# Designing a minibinder against a DUF2480 family protein

The binder covers two loop segments on a DUF2480 family protein from unclassified Flavobacteriales, where leucine, isoleucine, valine and proline side chains lie among aspartates and lysines. The target sequence may represent just one domain of the protein. The binder is a 63-residue miniprotein that presents two helices to this surface.

Target sequence: MEGEIKNKIADAGLITIDLLDFLSNRKQVGIDLRDWLIDDLIIKEIDFKEKLKKLNVDNFKNCNVFIYCSKDVIIPTWAFLLIQAKINTVASFVFFGNERALNLILFERSVQKIDTSKYFNKRVFIKGCGDKKLPIGAFSIVCQKLMPIVKSLFYGEACSNVPLIKNP

Starting binder: QRSEYYDYILELYRYLRAELQELEREEGYPDSPEDREDRRRRIAELRRDLEILQQVIQEEREQ

The predicted pose of the binder on its target:
């Protein structure tokens, strides 16, 4: 009985997408360049390169890495690039920016991998409630991808939702 | 002769000086006591950092 009811819902073309499913489940590791500053202020090339030689790349294996500076100072671009060059082949993804920006770019990349043929001319519900935080703009990214191709789009669940669009 | 390192230090100096000037302009804005204390701490930090950079700039000019 329950299996037959679930099959009838799927046959009616109802699809629910939880935006939390687009979040990366890889370990995320930050490199704070504040720890690389001399006098808590400047990057010096010799000292930077010495610290870079000691960097254990195995700590970044299969991680999403974000490189940032928690002190509001100018960091030379070559400093970011040297770290990128050292860890690029072992890390899953390397990003120059804070963790929020990393989460947003990873989310966008995950959404772009969607096989849109699954949603073509379907009634689709999107939700993202829960304890986990979605990146700001996550719903816009998903809406941009799906609104041109679905039959209907709703925010929420089948039993309680906000209608967004209906295509002819 | 000026190096890329000297240009970087000058850019950082100008960056921090601009932030200091902005914080000093905000003195007239209605703020909580906590916001005023945070601003004072930041201003003190920026002045200290600018003094360090001035010394670095002078040392680079002497090379």
């Amino acid at each position: 009985m329950e299996g037959e009811i679930k099959n009838k819902i799927a046959d009616a073309g109802l699809i629910t997408i939880d935006l939390l499913d687009f979040l990366s489940n890889r370990k995320q590791v930050g490199i704070d360049l504040r720890d690389w500053l001399i006098d808590d202020l400047i990057i010096k090339e010799i000292d930077f390169k010495e610290k870079l030689k000691k960097l254990n790349v195995d700590n970044f294996k299969n991680c999403n890495v974000f490189i940032y500076c928690s002190k509001d100072v100018i960091i030379p671009t070559w400093a970011f690039l040297l770290i990128q060059a050292k860890i690029n082949t072992v890390a899953s993804f390397v990003f120059f920016g804070n963790e929020r920006a990393l989460n947003l770019i990873l989310f966008e990349r995950s959404v772009q991998k969607i096989d849109t043929s699954k949603y073509f001319n379907k009634r689709v519900f999107i939700k993202g409630c829960g304890d986990k935080k979605l990146p700001i703009g996550a719903f816009s990214i998903v809406c941009q991808k799906l609104m041109p191709i679905v039959k209907s789009l709703f925010y929420g669940e089948a039993c309680s939702n906000v209608p967004l669009i209906k295509n002819p | 002769q000026r190096s890329e390192y000297y240009d970087y230090i000058l850019e950082l100096y100008r960056y921090l000086r601009a932030e200091l000037q902005e914080l000093e302009r905000e003195e007239g804005y209605p703020d909580s006591p906590e916001d005023r204390e945070d601003r004072r701490r930041r201003i003190a930090e920026l002045r200290r950092d600018l003094e360090i950079l001035q010394q670095v700039i002078q040392e680079e000019r002497e090379q």

All structures here are predicted, and the effect of each change is inferred from a computed assessment of the interface, not from measurement.

On the binder's first helix, Y8 lies against target I43, I74 and P76 and hydrogen-bonds to the backbone of I43 and I74. Binder I9, E11 and L12 also meet nonpolar side chains, and Y15 hydrogen-bonds to target D72. On the second helix, E45 and D49 form salt bridges with target K71, while I52 and L53 rest on target L41.

Each candidate is built from and compared with the baseline, the best design up to that point.

## 1. Position 5

With Y to F at position 5, the modelled interface improves greatly, and this candidate becomes the baseline. On the first helix, binder Y5 only grazes target I42, I43 and K44, whereas F5 settles against I42. Binder Y8 also gains contact with that isoleucine, although L12 loses target L41. Phenylalanine keeps the ring and drops the hydroxyl, and the gain plausibly reflects better seating of the two binder rings around target I42 in this sequence context.

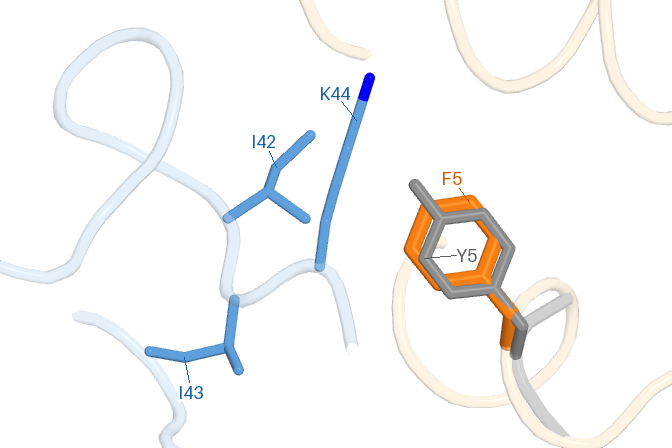
Y to F at position 5 beside target I42, I43 and K44, with the old side chain in gray, the new one in orange and target residues in blue. Each close-up shows one of several predicted models, with close polar atoms joined by dashes; a bond that most other predictions lack is treated as absent in the text.

## 2. Positions 5 and 8

Combining F to M at position 5 with Y to F at position 8 ranks far lower, and the baseline stands. The binder can no longer be placed reliably. Methionine replaces the flat ring on target I42 with a flexible chain, and F8 lacks the hydroxyl that lets tyrosine hydrogen-bond to the target backbone. Either loss could be responsible.

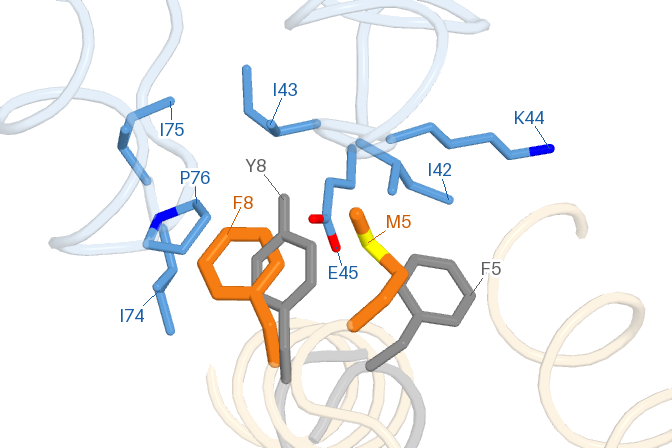
F to M at position 5 and Y to F at position 8, overlaid on the baseline pose near target I42, I43, I74 and P76.

## 3. Positions 5 and 19

After F to M at position 5 and E to A at position 19, the modelled interface deteriorates sharply, leaving no dependable pose, and both changes are dropped. Alanine removes a negative charge near target D72, which should ease repulsion. That makes the missing ring at binder position 5 the likelier cause, though it is not tested alone here.

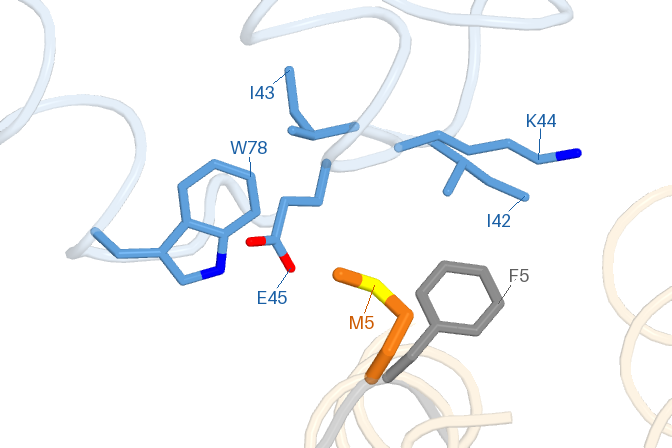
F to M at position 5, overlaid on the baseline pose near target I42, I43 and K44.

## 4. Positions 8, 9 and 11

This candidate carries Y to F at position 8, I to M at position 9 and E to Q at position 11, and it ranks far below the baseline, which is kept. Its placement is uncertain. In the baseline, binder I9 only brushes target I42, and E11 leans on target I74 with a side chain much like glutamine's in shape. Suspicion therefore falls mainly on the lost Y8 hydroxyl.

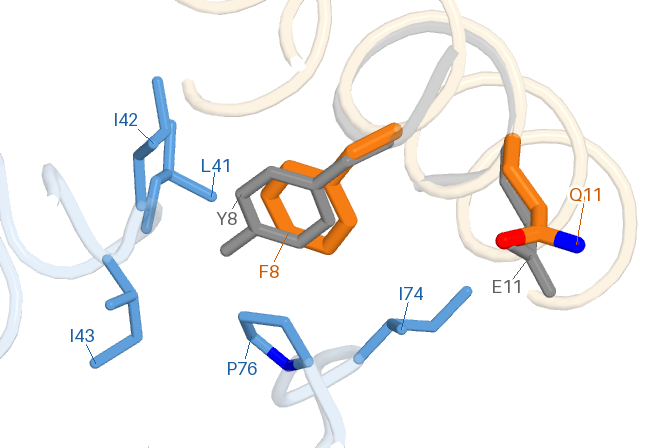
Y to F at position 8 and E to Q at position 11, overlaid on the baseline pose near target I42, I43, I74 and P76.

## 5. Positions 11 and 42

E to P at position 11 and R to K at position 42 make the modelled interface deteriorate severely, so neither is kept. No clear binding arrangement emerges. Binder R42, on the second helix, hardly reaches target D72, and lysine preserves its charge. Proline is the more probable culprit, since it lacks the amide hydrogen a helix needs and could distort the stretch between binder Y8 and L12.

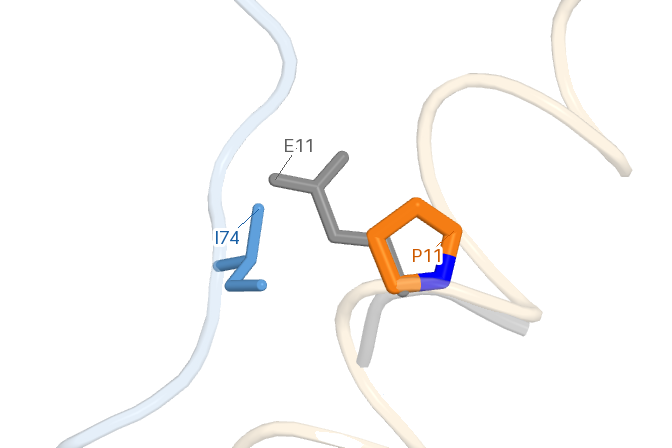
E to P at position 11, overlaid on the baseline pose beside target I74.

## 6. Positions 8 and 11

The pairing of Y to A at position 8 and E to Y at position 11 ranks much lower and is set aside. The prediction offers no trustworthy pose. Alanine can supply neither the broad contact of binder Y8 with target I42, I74 and P76 nor its backbone hydrogen bonds. A tyrosine one helical turn away apparently cannot substitute, and may add crowding of its own.

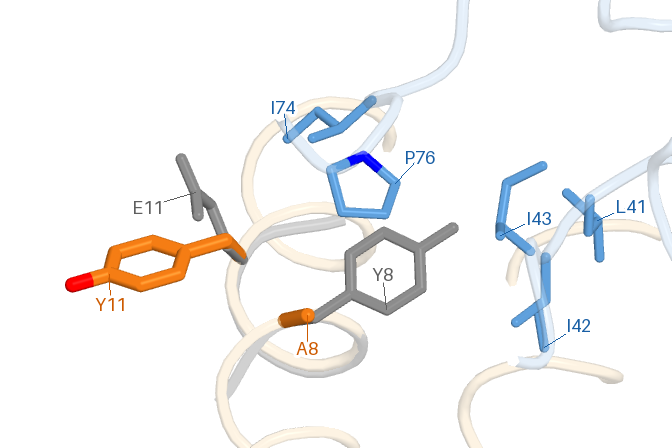
Y to A at position 8 and E to Y at position 11, overlaid on the baseline pose near target I42, I43, I74 and P76.

## 7. Position 11

E to S at position 11 leaves the modelled interface essentially unchanged, and the baseline keeps its glutamate. Binder E11 rests on target I74, while the shorter serine only skims it. Neither that contact nor the negative charge seems to matter much, which suggests that the earlier drops involving position 11 are not due simply to losing glutamate.

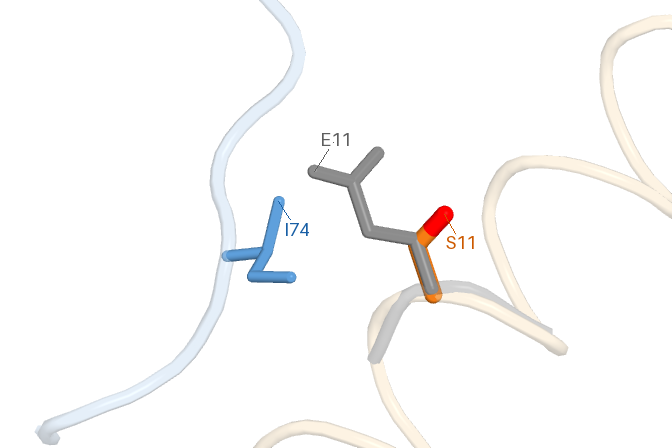
E to S at position 11 beside target I74.

## 8. Positions 8 and 56

With Y to W at position 8 and V to W at position 56, the design ranks far lower, and the baseline is retained. The complex has no well-defined pose. Both original binder residues touch target I42, with V56 reaching it from the second helix. Two bulky indoles may overfill this space, and tryptophan cannot put a hydrogen-bond donor where tyrosine holds its hydroxyl.

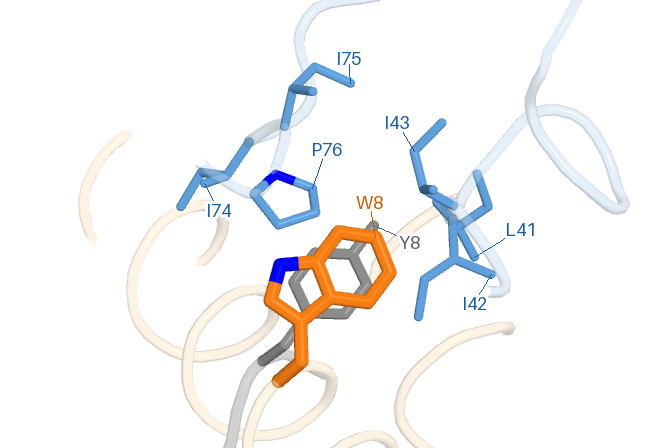
Y to W at position 8 near target I42, I43, I74 and P76.

## 9. Positions 4, 5 and 8

Three changes, E to L at position 4, F to L at position 5 and Y to L at position 8, cause the modelled interface to deteriorate drastically, and all are discarded. The binder's position becomes unreliable. Binder E4 has no lasting contact to lose, but the other changes remove both rings around target I42, along with the Y8 hydrogen bonds. Nonpolar character alone appears insufficient here.

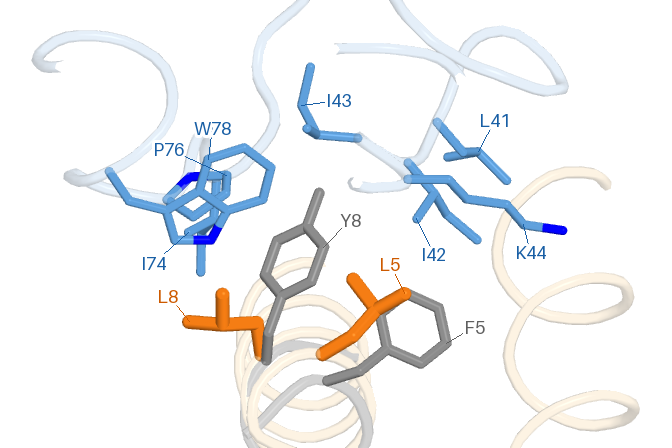
F to L at position 5 and Y to L at position 8, overlaid on the baseline pose near target I42, I43, I74 and P76.

## 10. Positions 5, 12 and 19

Making F to V at position 5, L to R at position 12 and E to L at position 19 gives a design that ranks far lower, so the baseline holds. It cannot be positioned with confidence. Leucine removes the like charge near target D72, but valine gives up the ring on target I42. Arginine also brings a charge to where binder L12 meets the nonpolar target V73 and I74. Either of these last two effects could explain the drop.

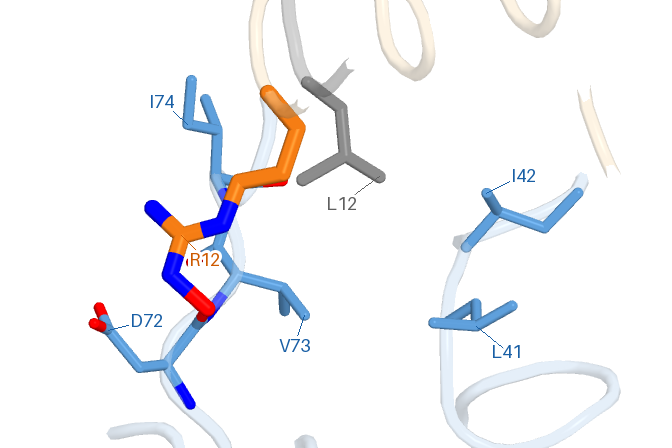
L to R at position 12 near target L41, V73 and I74.

## 11. Positions 5, 16 and 56

The modelled interface deteriorates greatly with F to M at position 5, L to G at position 16 and V to A at position 56, and none is carried forward. Binder M5 leaves target I42 and only grazes target I43, K44 and E45, while A56 scarcely reaches I42. Binder G16 loses leucine's faint contacts with target L41 and D72 and may loosen the first helix. Although binder L12 picks up target I42, that apparently does not compensate.

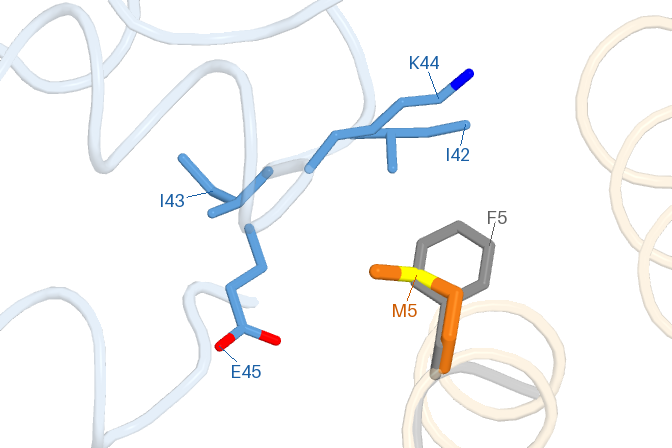
F to M at position 5 near target I42, I43, K44 and E45.

## 12. Position 52

A candidate with I to L at position 52 ranks about level with the baseline and is not adopted. Both side chains rest on target L41 from the second helix, and binder L12 regains contact with that leucine. The site seems to accept either branching pattern in a nonpolar residue of this size.

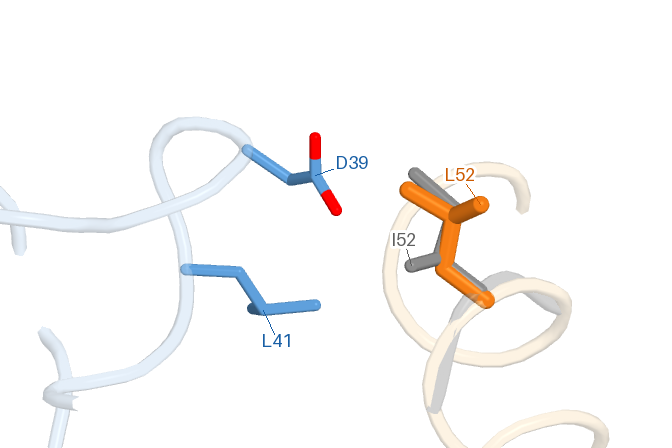
I to L at position 52 beside target D39 and L41.

## 13. Positions 19 and 58

With E to S at position 19 and Q to A at position 58, the modelled interface improves, and both changes enter the baseline. Binder E19 sits close to the like charge of target D72, whereas S19 makes no sustained contact. Position 58 stays clear of the target before and after. Relief of repulsion is the natural inference, although alanine could also help by favoring the second helix.

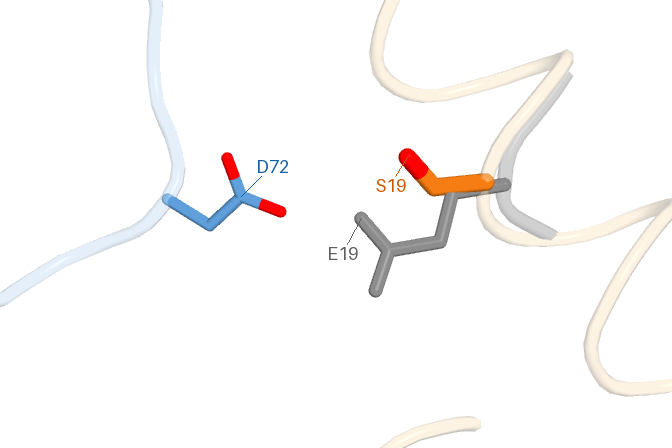
E to S at position 19 near target D72.

## 14. Positions 11, 45 and 52

Together, E to L at position 11, E to I at position 45 and I to A at position 52 rank lower, and the baseline stays. Binder L11 keeps the contact with target I74. Replacing binder E45 removes a like charge near target D40, but also the salt bridges it makes in this baseline with target R34 and K71. Binder A52 hardly reaches target L41, and binder L53 and V56 lose target I42. The second helix probably suffers from this combined loss of charge pairing and nonpolar contact.

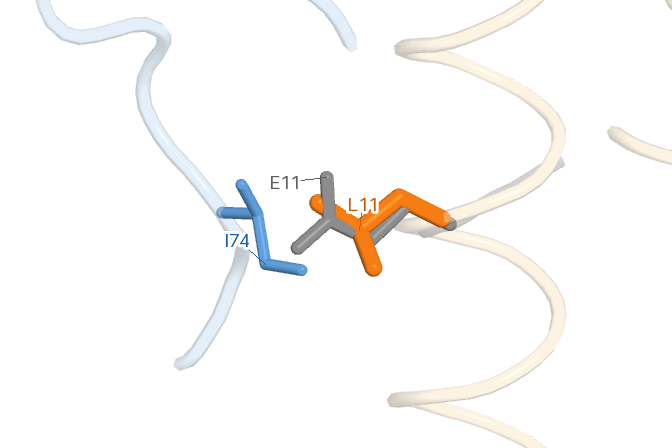
E to L at position 11 beside target I74.

## 15. Positions 5, 9 and 12

F to Y at position 5, I to V at position 9 and L to M at position 12 leave the ranking about the same, so the baseline is unchanged. Binder Y5 lies against target I42 and K44, just as F5 now does. Binder V9 loses a marginal contact with target I42, and M12 keeps target V73 and I74 but not L41. Tyrosine can thus serve at position 5 in this context, and the contacts do not explain why it fares so differently in the starting design.

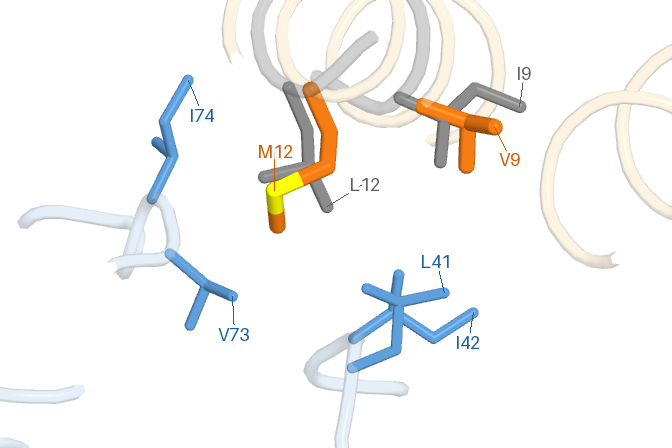
I to V at position 9 and L to M at position 12 near target L41, I42, V73 and I74.

## 16. Position 5

On its own, F to L at position 5 makes the modelled interface deteriorate sharply, and phenylalanine is retained. The baseline ring lies against target I42 and K44, but with leucine no reliable pose is found. Because leucine is also nonpolar, this single change suggests that the ring's size and flat face matter, in line with the methionine and valine candidates.

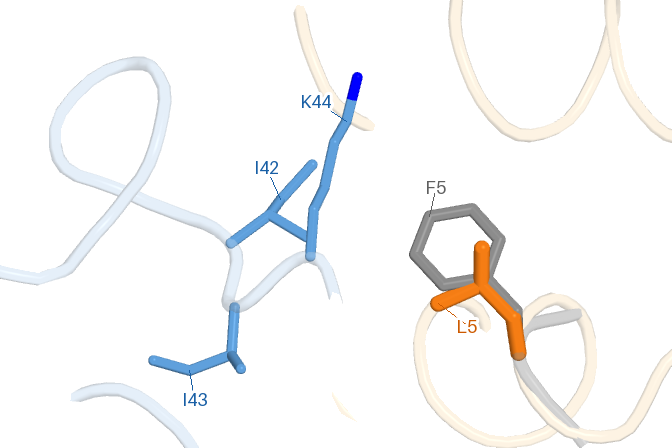
F to L at position 5, overlaid on the baseline pose near target I42, I43 and K44.

## 17. Positions 8, 45 and 53

A design with Y to L at position 8, E to D at position 45 and L to F at position 53 ranks far lower and goes no further. Its pose is unresolved. Binder L8 cannot make tyrosine's backbone hydrogen bonds, the shorter D45 may fall short of target R34 and K71, and F53 may crowd target L41 and I42. The effects cannot be separated, but the result matches every other candidate that replaces Y8.

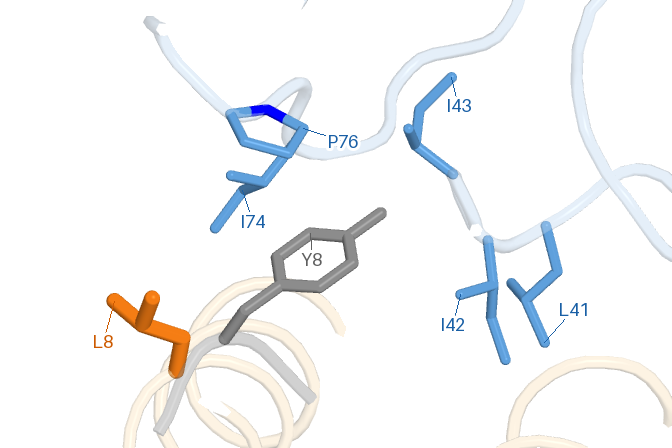
Y to L at position 8, overlaid on the baseline pose near target I42, I43, I74 and P76.

## 18. Positions 9, 19 and 23

After I to L at position 9, S to R at position 19 and L to A at position 23, the modelled interface improves, and all three join the baseline. Binder L9 sits against target I42, which I9 only brushes, and binder Y15 gains contact with target V73. Binder R19 brings a positive charge near target D72, though it touches only lightly and shows no salt bridge. Position 23 has no persistent contact either way. Closer packing and a more favorable charge may both contribute.

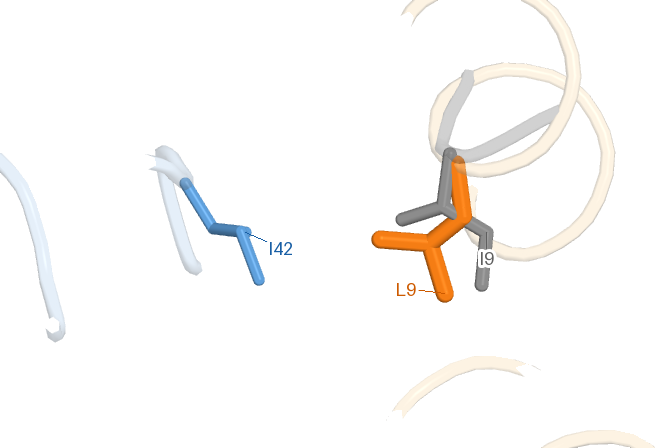
I to L at position 9 beside target I42.

## The resulting design

Candidate 18 is the best overall, ranking far higher than the starting design, with a confidently predicted interface. It carries Y to F at position 5, I to L at position 9, E to R at position 19, L to A at position 23 and Q to A at position 58.

Final binder: QRSEFYDYLLELYRYLRARLQEAEREEGYPDSPEDREDRRRRIAELRRDLEILQQVIAEEREQ

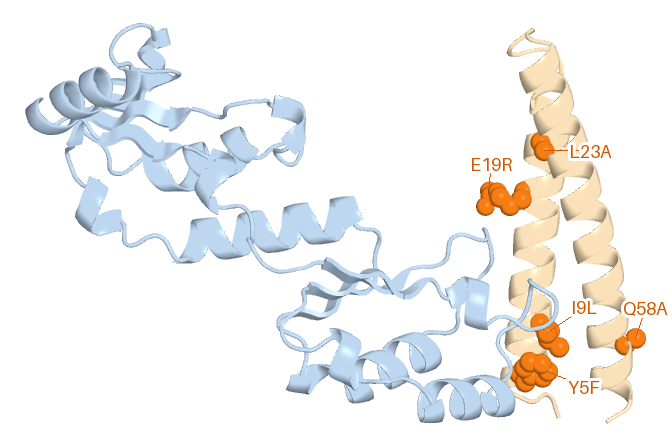
The whole final complex, with the target in pale blue, the binder in pale orange and side chains that differ from the start as orange spheres.

## What this target wants from a binder

The predictions favor two aromatic residues on the binder's first helix. Position 5 calls for a ring against target I42 and K44, with phenylalanine the safest choice and tyrosine tolerated in one context. Position 8 favors tyrosine, which contacts target I42, I43, I74 and P76 and hydrogen-bonds to the backbone of I43 and I74. Every candidate lacking it ranks far lower, although it is never changed alone.

Around these rings, the favored designs have medium-sized nonpolar side chains: binder positions 9, 53 and 56 on target I42, position 12 on target V73 and I74, and isoleucine or leucine at position 52 on target L41. At the polar edge, they retain binder Y15 hydrogen-bonded to target D72 and binder E45 and D49 paired with target K71. Position 19, near target D72, appears better neutral or positive than acidic, and position 11 tolerates serine.

The predictions argue most directly against swapping the position 5 ring for an aliphatic chain. Evidence from combined changes also discourages replacing Y8, placing proline or glycine in the first helix, introducing a charge at position 12, and markedly shrinking or enlarging the second-helix residues that cover target L41 and I42.